Designing a nanobody against a HicB family antitoxin

The target is a HicB family antitoxin from a type II toxin-antitoxin system of a Chloroflexota bacterium, possibly just one domain of the protein. Its site combines a strand, a neighbouring helix and nearby loops, with both hydrophobic and acidic side chains. The binder is a nanobody of 116 residues.

Target sequence: MKRSLDDYLSLRYEFHVIPDPDGLPAYVVLFPDLPGCLTQVERLDEVIPMAEDVRRLWLETAYEQGLEIPLPGSQAAAQLAST

Starting nanobody: EVQLVESGGGLVQAGGSLGLSCSASGLTLGNRLTGWYRQAPGKQREFVARIDFFGTANYADTVKGRFTISRDNAKNTVYLQMNSLKPEDTAVYYCSSFDSSLDRYWGQGTLVTVSS

In silico complex, binder last:
Amino acid sequence: MKRSLDDYLSLRYEFHVIPDPDGLPAYVVLFPDLPGCLTQVERLDEVIPMAEDVRRLWLETAYEQGLEIPLPGSQAAAQLAST
Amino acid sequence: EVQLVESGGGLVQAGGSLGLSCSASGLTLGNRLTGWYRQAPGKQREFVARIDFFGTANYADTVKGRFTISRDNAKNTVYLQMNSLKPEDTAVYYCSSFDSSLDRYWGQGTLVTVSS
């Protein structure tokens, strides 16, 4: 069965916040189950608003393009199984 | 092999304008976070501007209203238009992008000199 965009938008995707890999004063915000869904912010208080924005825009864009959208936990579970 | 190449640097007088380009090979910029950074002699490399997957731009406070980042997906190129340049903008400007594995890539840089 095919899920609607609203179904995907209601799912709870985990996200990770990691420091800039080159030591710049910034944070990378990424969604492990949504390939390429990442951004960078300079302040910690920007993390939550930006995470919400990039998740929504990623899902909307992938849905409009007809791309396969992974479910929450699917990429993390697959990564653990491959180890 | 991923390669980012900056171009467009040069000497310009204060109050002038300059456009920088960052062309990529081995990496598609249209679906990635790409940014401009700069480093003046004796200083730490600092954030200037970034453009994300969606085309949303963010700027350092020191350049807001003067600099504009943009992307041309057909040319796989990101641009930095710099207006109202000041001597304090003198630096080597670097392009940077992440791949899907969080590997960070840097270009070799392009020198911008703003004379008073």

Residues are numbered sequentially along each chain, not by an antibody scheme. All structures are computed, and the effect of each substitution is inferred from the predicted interface, not measured. Each design is made from, and compared with, the best so far, called the template.

The first design carries R50L in CDR2, and the modelled interface is about as good as before. The binder's R50 packs on target Q40, hydrogen bonds to its backbone and forms a salt bridge with E42. Leucine keeps only the packing, while binder L102 gains a contact with target I18. The arginine's polar bonds appear dispensable here, but with no gain the template stays.

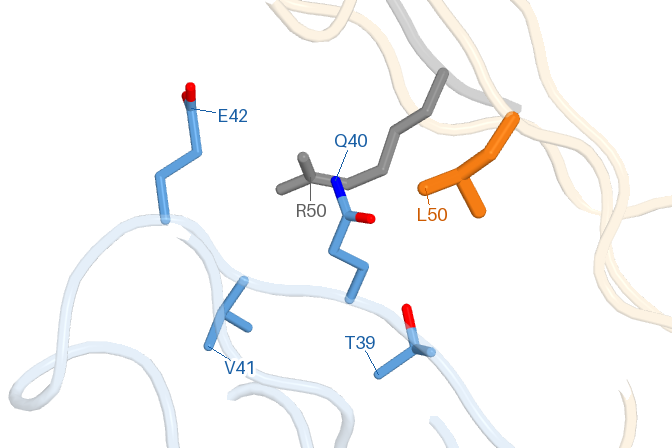
R50L beside target T39, Q40, V41 and E42, with the old side chain gray, the new one orange and target residues blue. Dashes in these pictures mark polar contacts in a single prediction; only those that persist from model to model count as bonds in the text.

R104G, in CDR3, is expected to hurt. The arginine forms salt bridges with target D20 and D22 and rests against P21. Glycine has no side chain to offer this acidic loop, and the model no longer places the binder with confidence. The lost charge pairing is a likely cause.

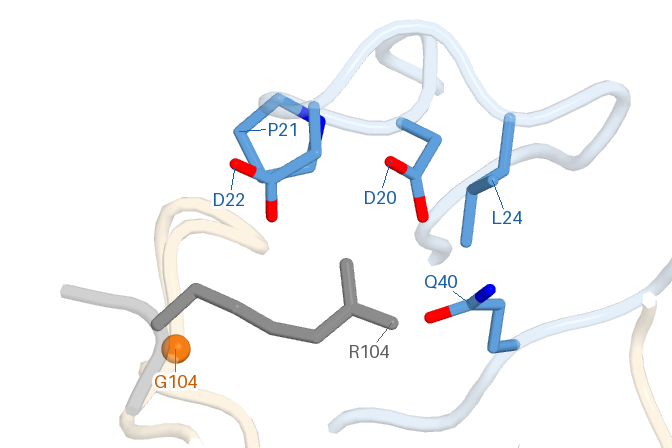
R104G laid onto the template's pose, near target D20, P21, D22, L24 and Q40.

The CDR2 pair F54T/N58R has essentially no predicted effect. Binder F54 lies against L57 and W58 of the target helix, whereas threonine only grazes T39 and V54. Binder N58 hardly reaches target M50, but arginine packs on L24, Q40 and E42 and forms a salt bridge with E42. The binder adopts a different pose, so this may be an alternative fit of similar quality. The template is kept.

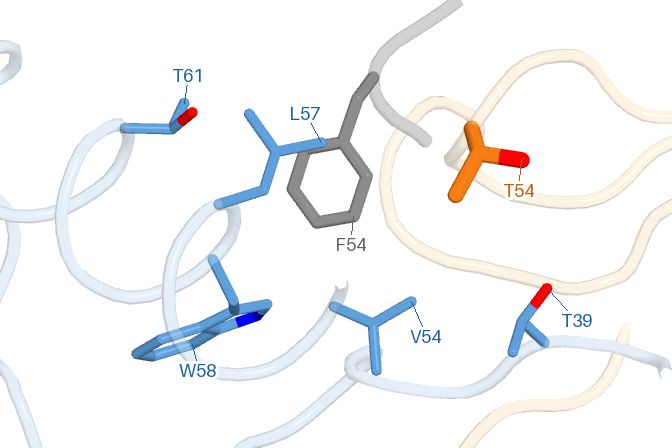
F54T with target T39, V54, L57, W58 and T61.

With L33I/L102D, the modelled interface deteriorates. In the template, L33 of CDR1 packs on target T39 and Q40, and L102 of CDR3 on target L30. The variant has no reliable pose. Isoleucine branches closer to the backbone than leucine, and aspartate brings a charge to a hydrophobic contact, so either could be responsible.

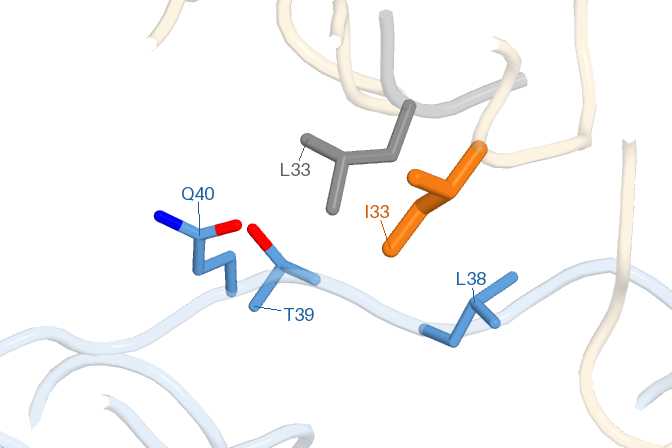
L33I with target L38, T39 and Q40.

R50L/L102F leaves the predicted outcome about level. Binder L50 again keeps only the packing on target Q40. The larger F102 extends from target L30 to P32, G36 and L38, and binder S100 gains contact with P35 and a backbone hydrogen bond to G36. However, binder F54 loses target W58, and binder F98 loses target V28. Gains and losses may cancel, and neither substitution is kept.

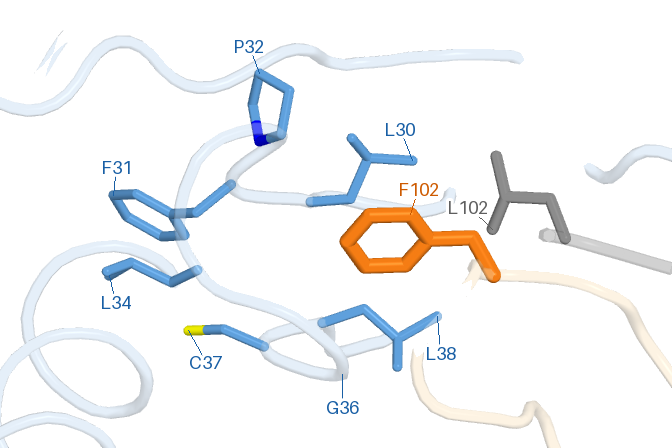
L102F with target L30, F31, P32, L34, G36, C37 and L38.

For T56L/F98L, the predicted effect is positive. In CDR2, T56 has no consistent contact, and its replacement just brushes target L57. In CDR3, F98 packs on target P21, V28 and L38, and leucine retains V28 and L38. Binder L102 shifts from target L30 to I18 and V28, while framework W106 loses its packing on target D22. A smaller residue at 98 may let CDR3 settle differently on the hydrophobic strands, although the credit cannot be divided between the substitutions. This design becomes the template.

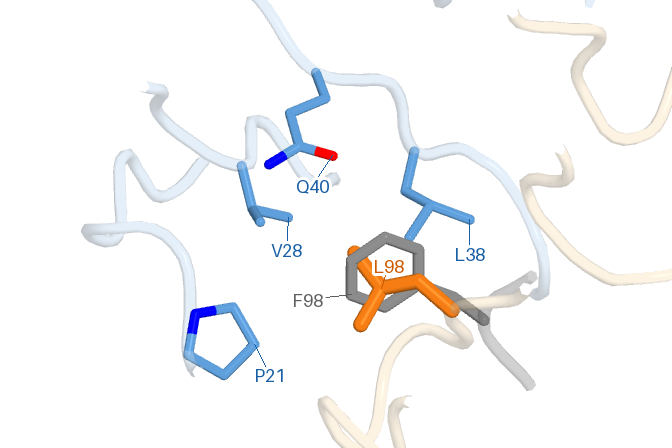
F98L with target P21, V28, L38 and Q40.

R104Y is expected to hurt badly. In the new template, R104 pairs with target D20 and D22 and also hydrogen bonds to Q40. Tyrosine hydrogen bonds to D20 and Q40 and packs along D20, P21 and D22, while binder L102 slips from target V28 back to L30. The tyrosine makes ample contact but no salt bridge, which suggests that the loop needs a positive charge.

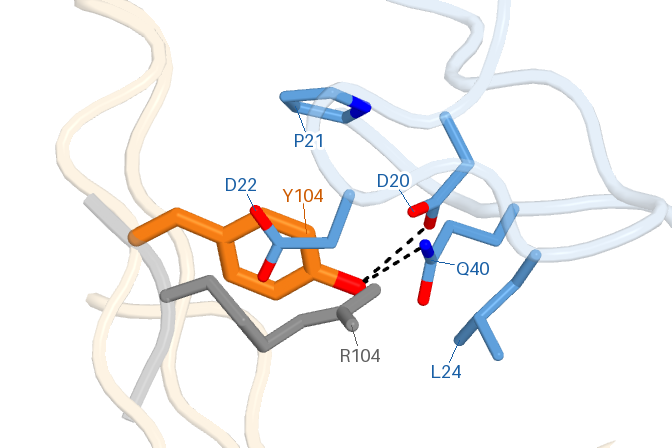
R104Y with target D20, P21, D22, L24 and Q40.

The predicted effect of R104N is strongly negative. Asparagine is polar but short and neutral, so it cannot reproduce the salt bridges to target D20 and D22, and the binder's placement becomes uncertain. Hydrogen bonding capacity alone seems insufficient.

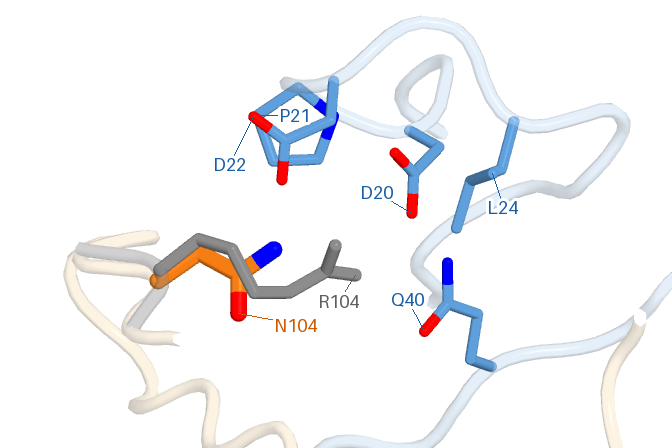
R104N laid onto the template's pose, near target D20, P21, D22, L24 and Q40.

The modelled interface worsens with L102G. The leucine covers target I18 and V28, whereas glycine makes only a glancing contact with P21. Removing the side chain probably leaves this hydrophobic patch uncovered, and may also loosen CDR3. L102 is retained.

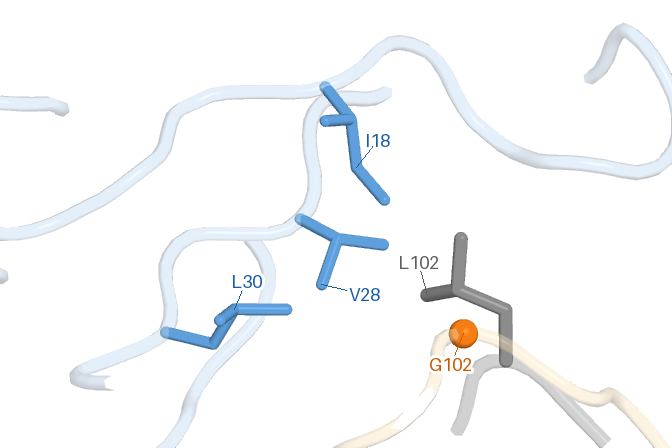
L102G with target I18, V28 and L30.

With F53S in CDR2, the modelled interface improves. The phenylalanine packs on target G36, and serine instead hydrogen bonds to that residue's backbone. A glycine leaves its backbone accessible, so a small polar partner plausibly suits it better than a bulky ring. S53 joins T56L/F98L in the template.

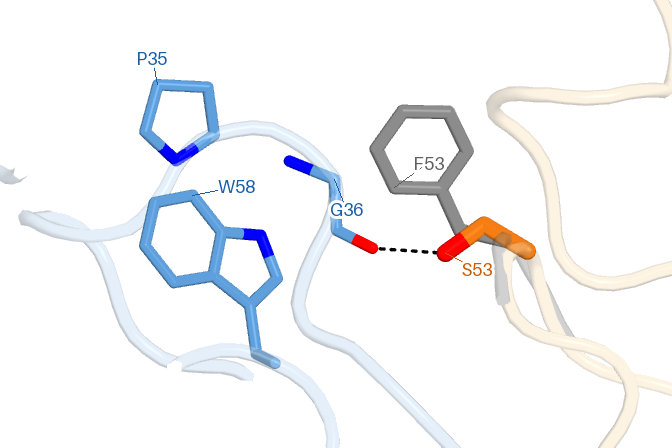
F53S with target P35, G36 and W58.

L33F has a large negative predicted effect. Both leucine and phenylalanine pack on target L38, T39 and Q40. The variant even adds a hydrogen bond from binder R50 to target T39, and packing of binder L56 on target L57. These contacts do not explain the decline, though the ring may be too bulky for its place against the strand.

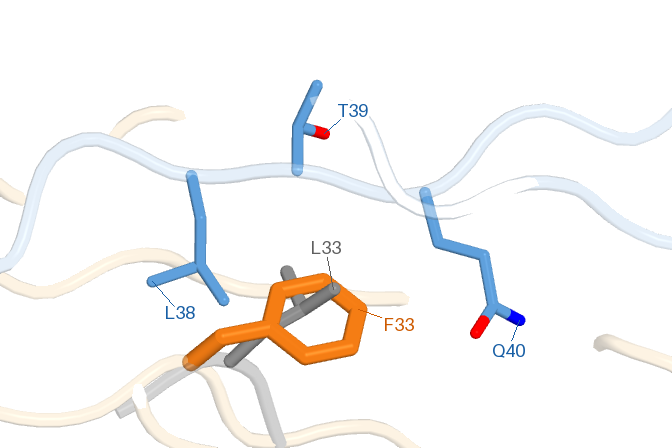
L33F with target L38, T39 and Q40.

Under R104V, the modelled interface deteriorates sharply. The arginine's bonds to target D20, D22 and Q40 disappear, and valine makes no lasting contact in their place. Like glycine, tyrosine and asparagine, it lacks the charge that this position appears to need.

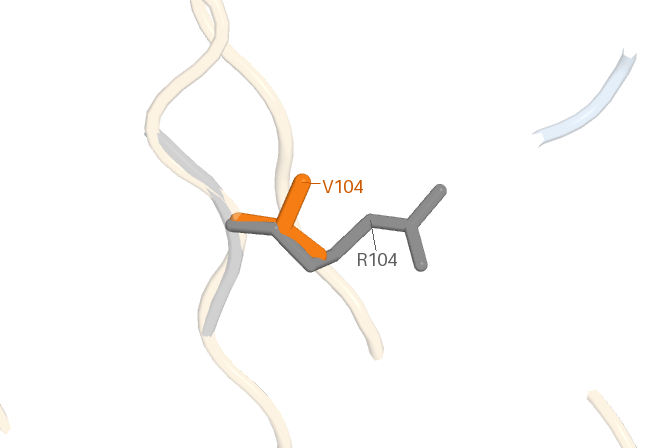
R104V with the old binder laid onto the new pose, where no target residue is close enough to be drawn.

S100F, in CDR3, is expected neither to help nor to hurt. Serine lightly touches target L30, G36, C37 and L38, while phenylalanine packs broadly on L30, F31, P32, P35, G36 and C37. At the same time, binder S53 loses its hydrogen bond to target G36. That loss may offset the added packing, and S100 stays.

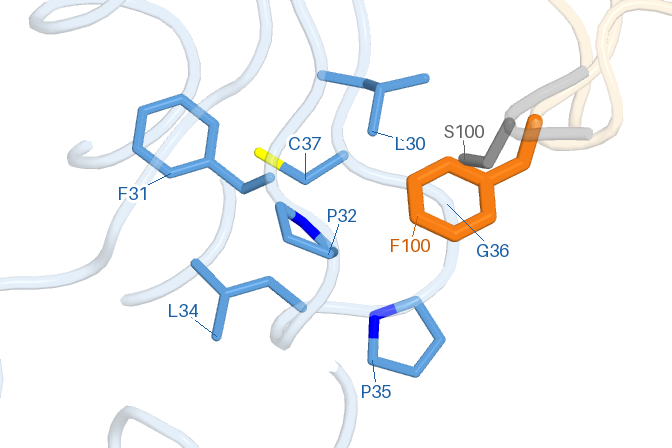
S100F with target L30, F31, P32, L34, P35, G36 and C37.

D99N makes little predicted difference. At this CDR3 position, aspartate and asparagine both merely skim target L38. The negative charge seems to matter little to the interface, and the template is unchanged.

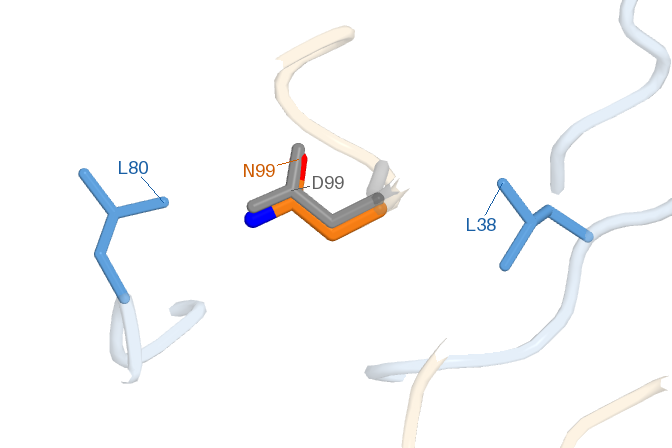
D99N with target L38 and L80.

For D99P/R104K, the predicted effect is strongly negative. Binder D99 has only its slight contact with target L38, while R104 bonds to D20, D22 and Q40, and the variant cannot be placed confidently. Lysine keeps the charge but lacks arginine's broad, flat hydrogen bonding group, and proline may distort the CDR3 backbone. Because they change together, this design does not show whether lysine alone would serve.

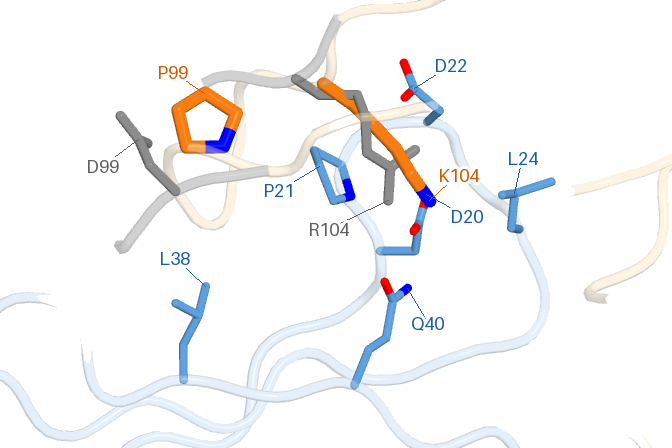
D99P/R104K laid onto the template's pose, near target D20, P21, D22, L24, L38 and Q40.

L33T is expected to hurt. Where leucine spans target L38, T39 and Q40, threonine reaches only L38, although binder L98 picks up Q40. With both a smaller and a larger residue faring worse, position 33 appears to favor the size and shape of leucine.

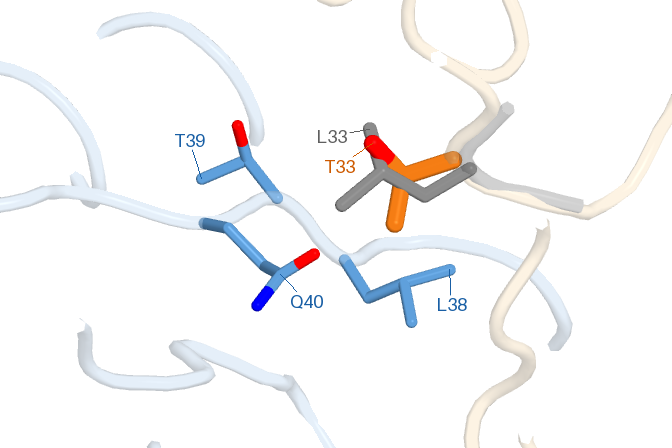
L33T with target L38, T39 and Q40.

D52T, in CDR2, improves the modelled interface greatly. The aspartate sits at the edge of contact with target L38, V54 and L57, all hydrophobic. Threonine packs on V54, binder L56 now packs on target D53 and V54, and binder L98 adds target Q40. Removing a charge from nonpolar surroundings, and supplying a methyl group, probably lets CDR2 sit more snugly on the helix. The substitution is kept.

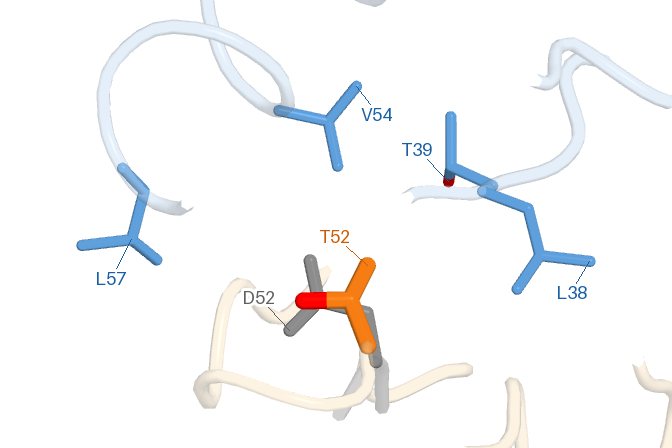
D52T with target L38, T39, V54 and L57.

The best design overall is therefore D52T/F53S/T56L/F98L. Its predicted interface is confident and far better than that of the starting nanobody.

Final nanobody: EVQLVESGGGLVQAGGSLGLSCSASGLTLGNRLTGWYRQAPGKQREFVARITSFGLANYADTVKGRFTISRDNAKNTVYLQMNSLKPEDTAVYYCSSLDSSLDRYWGQGTLVTVSS

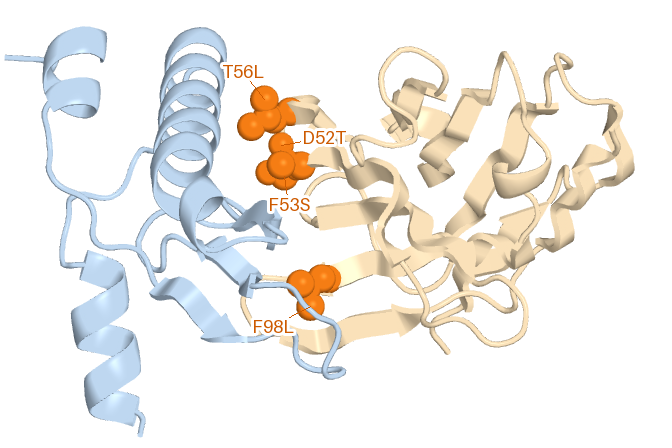
The final complex, with the target pale blue, the binder pale orange and the side chains that differ from the start as orange spheres.

The predictions favor a binder that answers the target's acidic loop with a positive charge and covers its strands and helix with moderately sized, uncharged side chains. Arginine at binder position 104 pairs with target D20 and D22, and every neutral replacement tried is expected to hurt. Leucine at 33 fits the target strand from L38 to Q40, while leucines at 98 and 102 together cover target I18, V28 and L38. In CDR2, threonine at 52 suits target V54, and serine at 53 suits the backbone of target G36. Binder F54 and L56 lie along the helix, though neither is tested alone. Framework Y37, F47 and W106, never varied, complete the interface at target D22, L24, Q40 and E42.

The predictions argue against losing the charge at binder position 104, an aspartate at 52, aromatic bulk at 33 or 53, and shrinking 33 to threonine or 102 to glycine. Positions 50, 99 and 100 tolerate the conservative or hydrophobic changes tried there singly, and the added packing at 100 shows that more contact need not make a better modelled interface.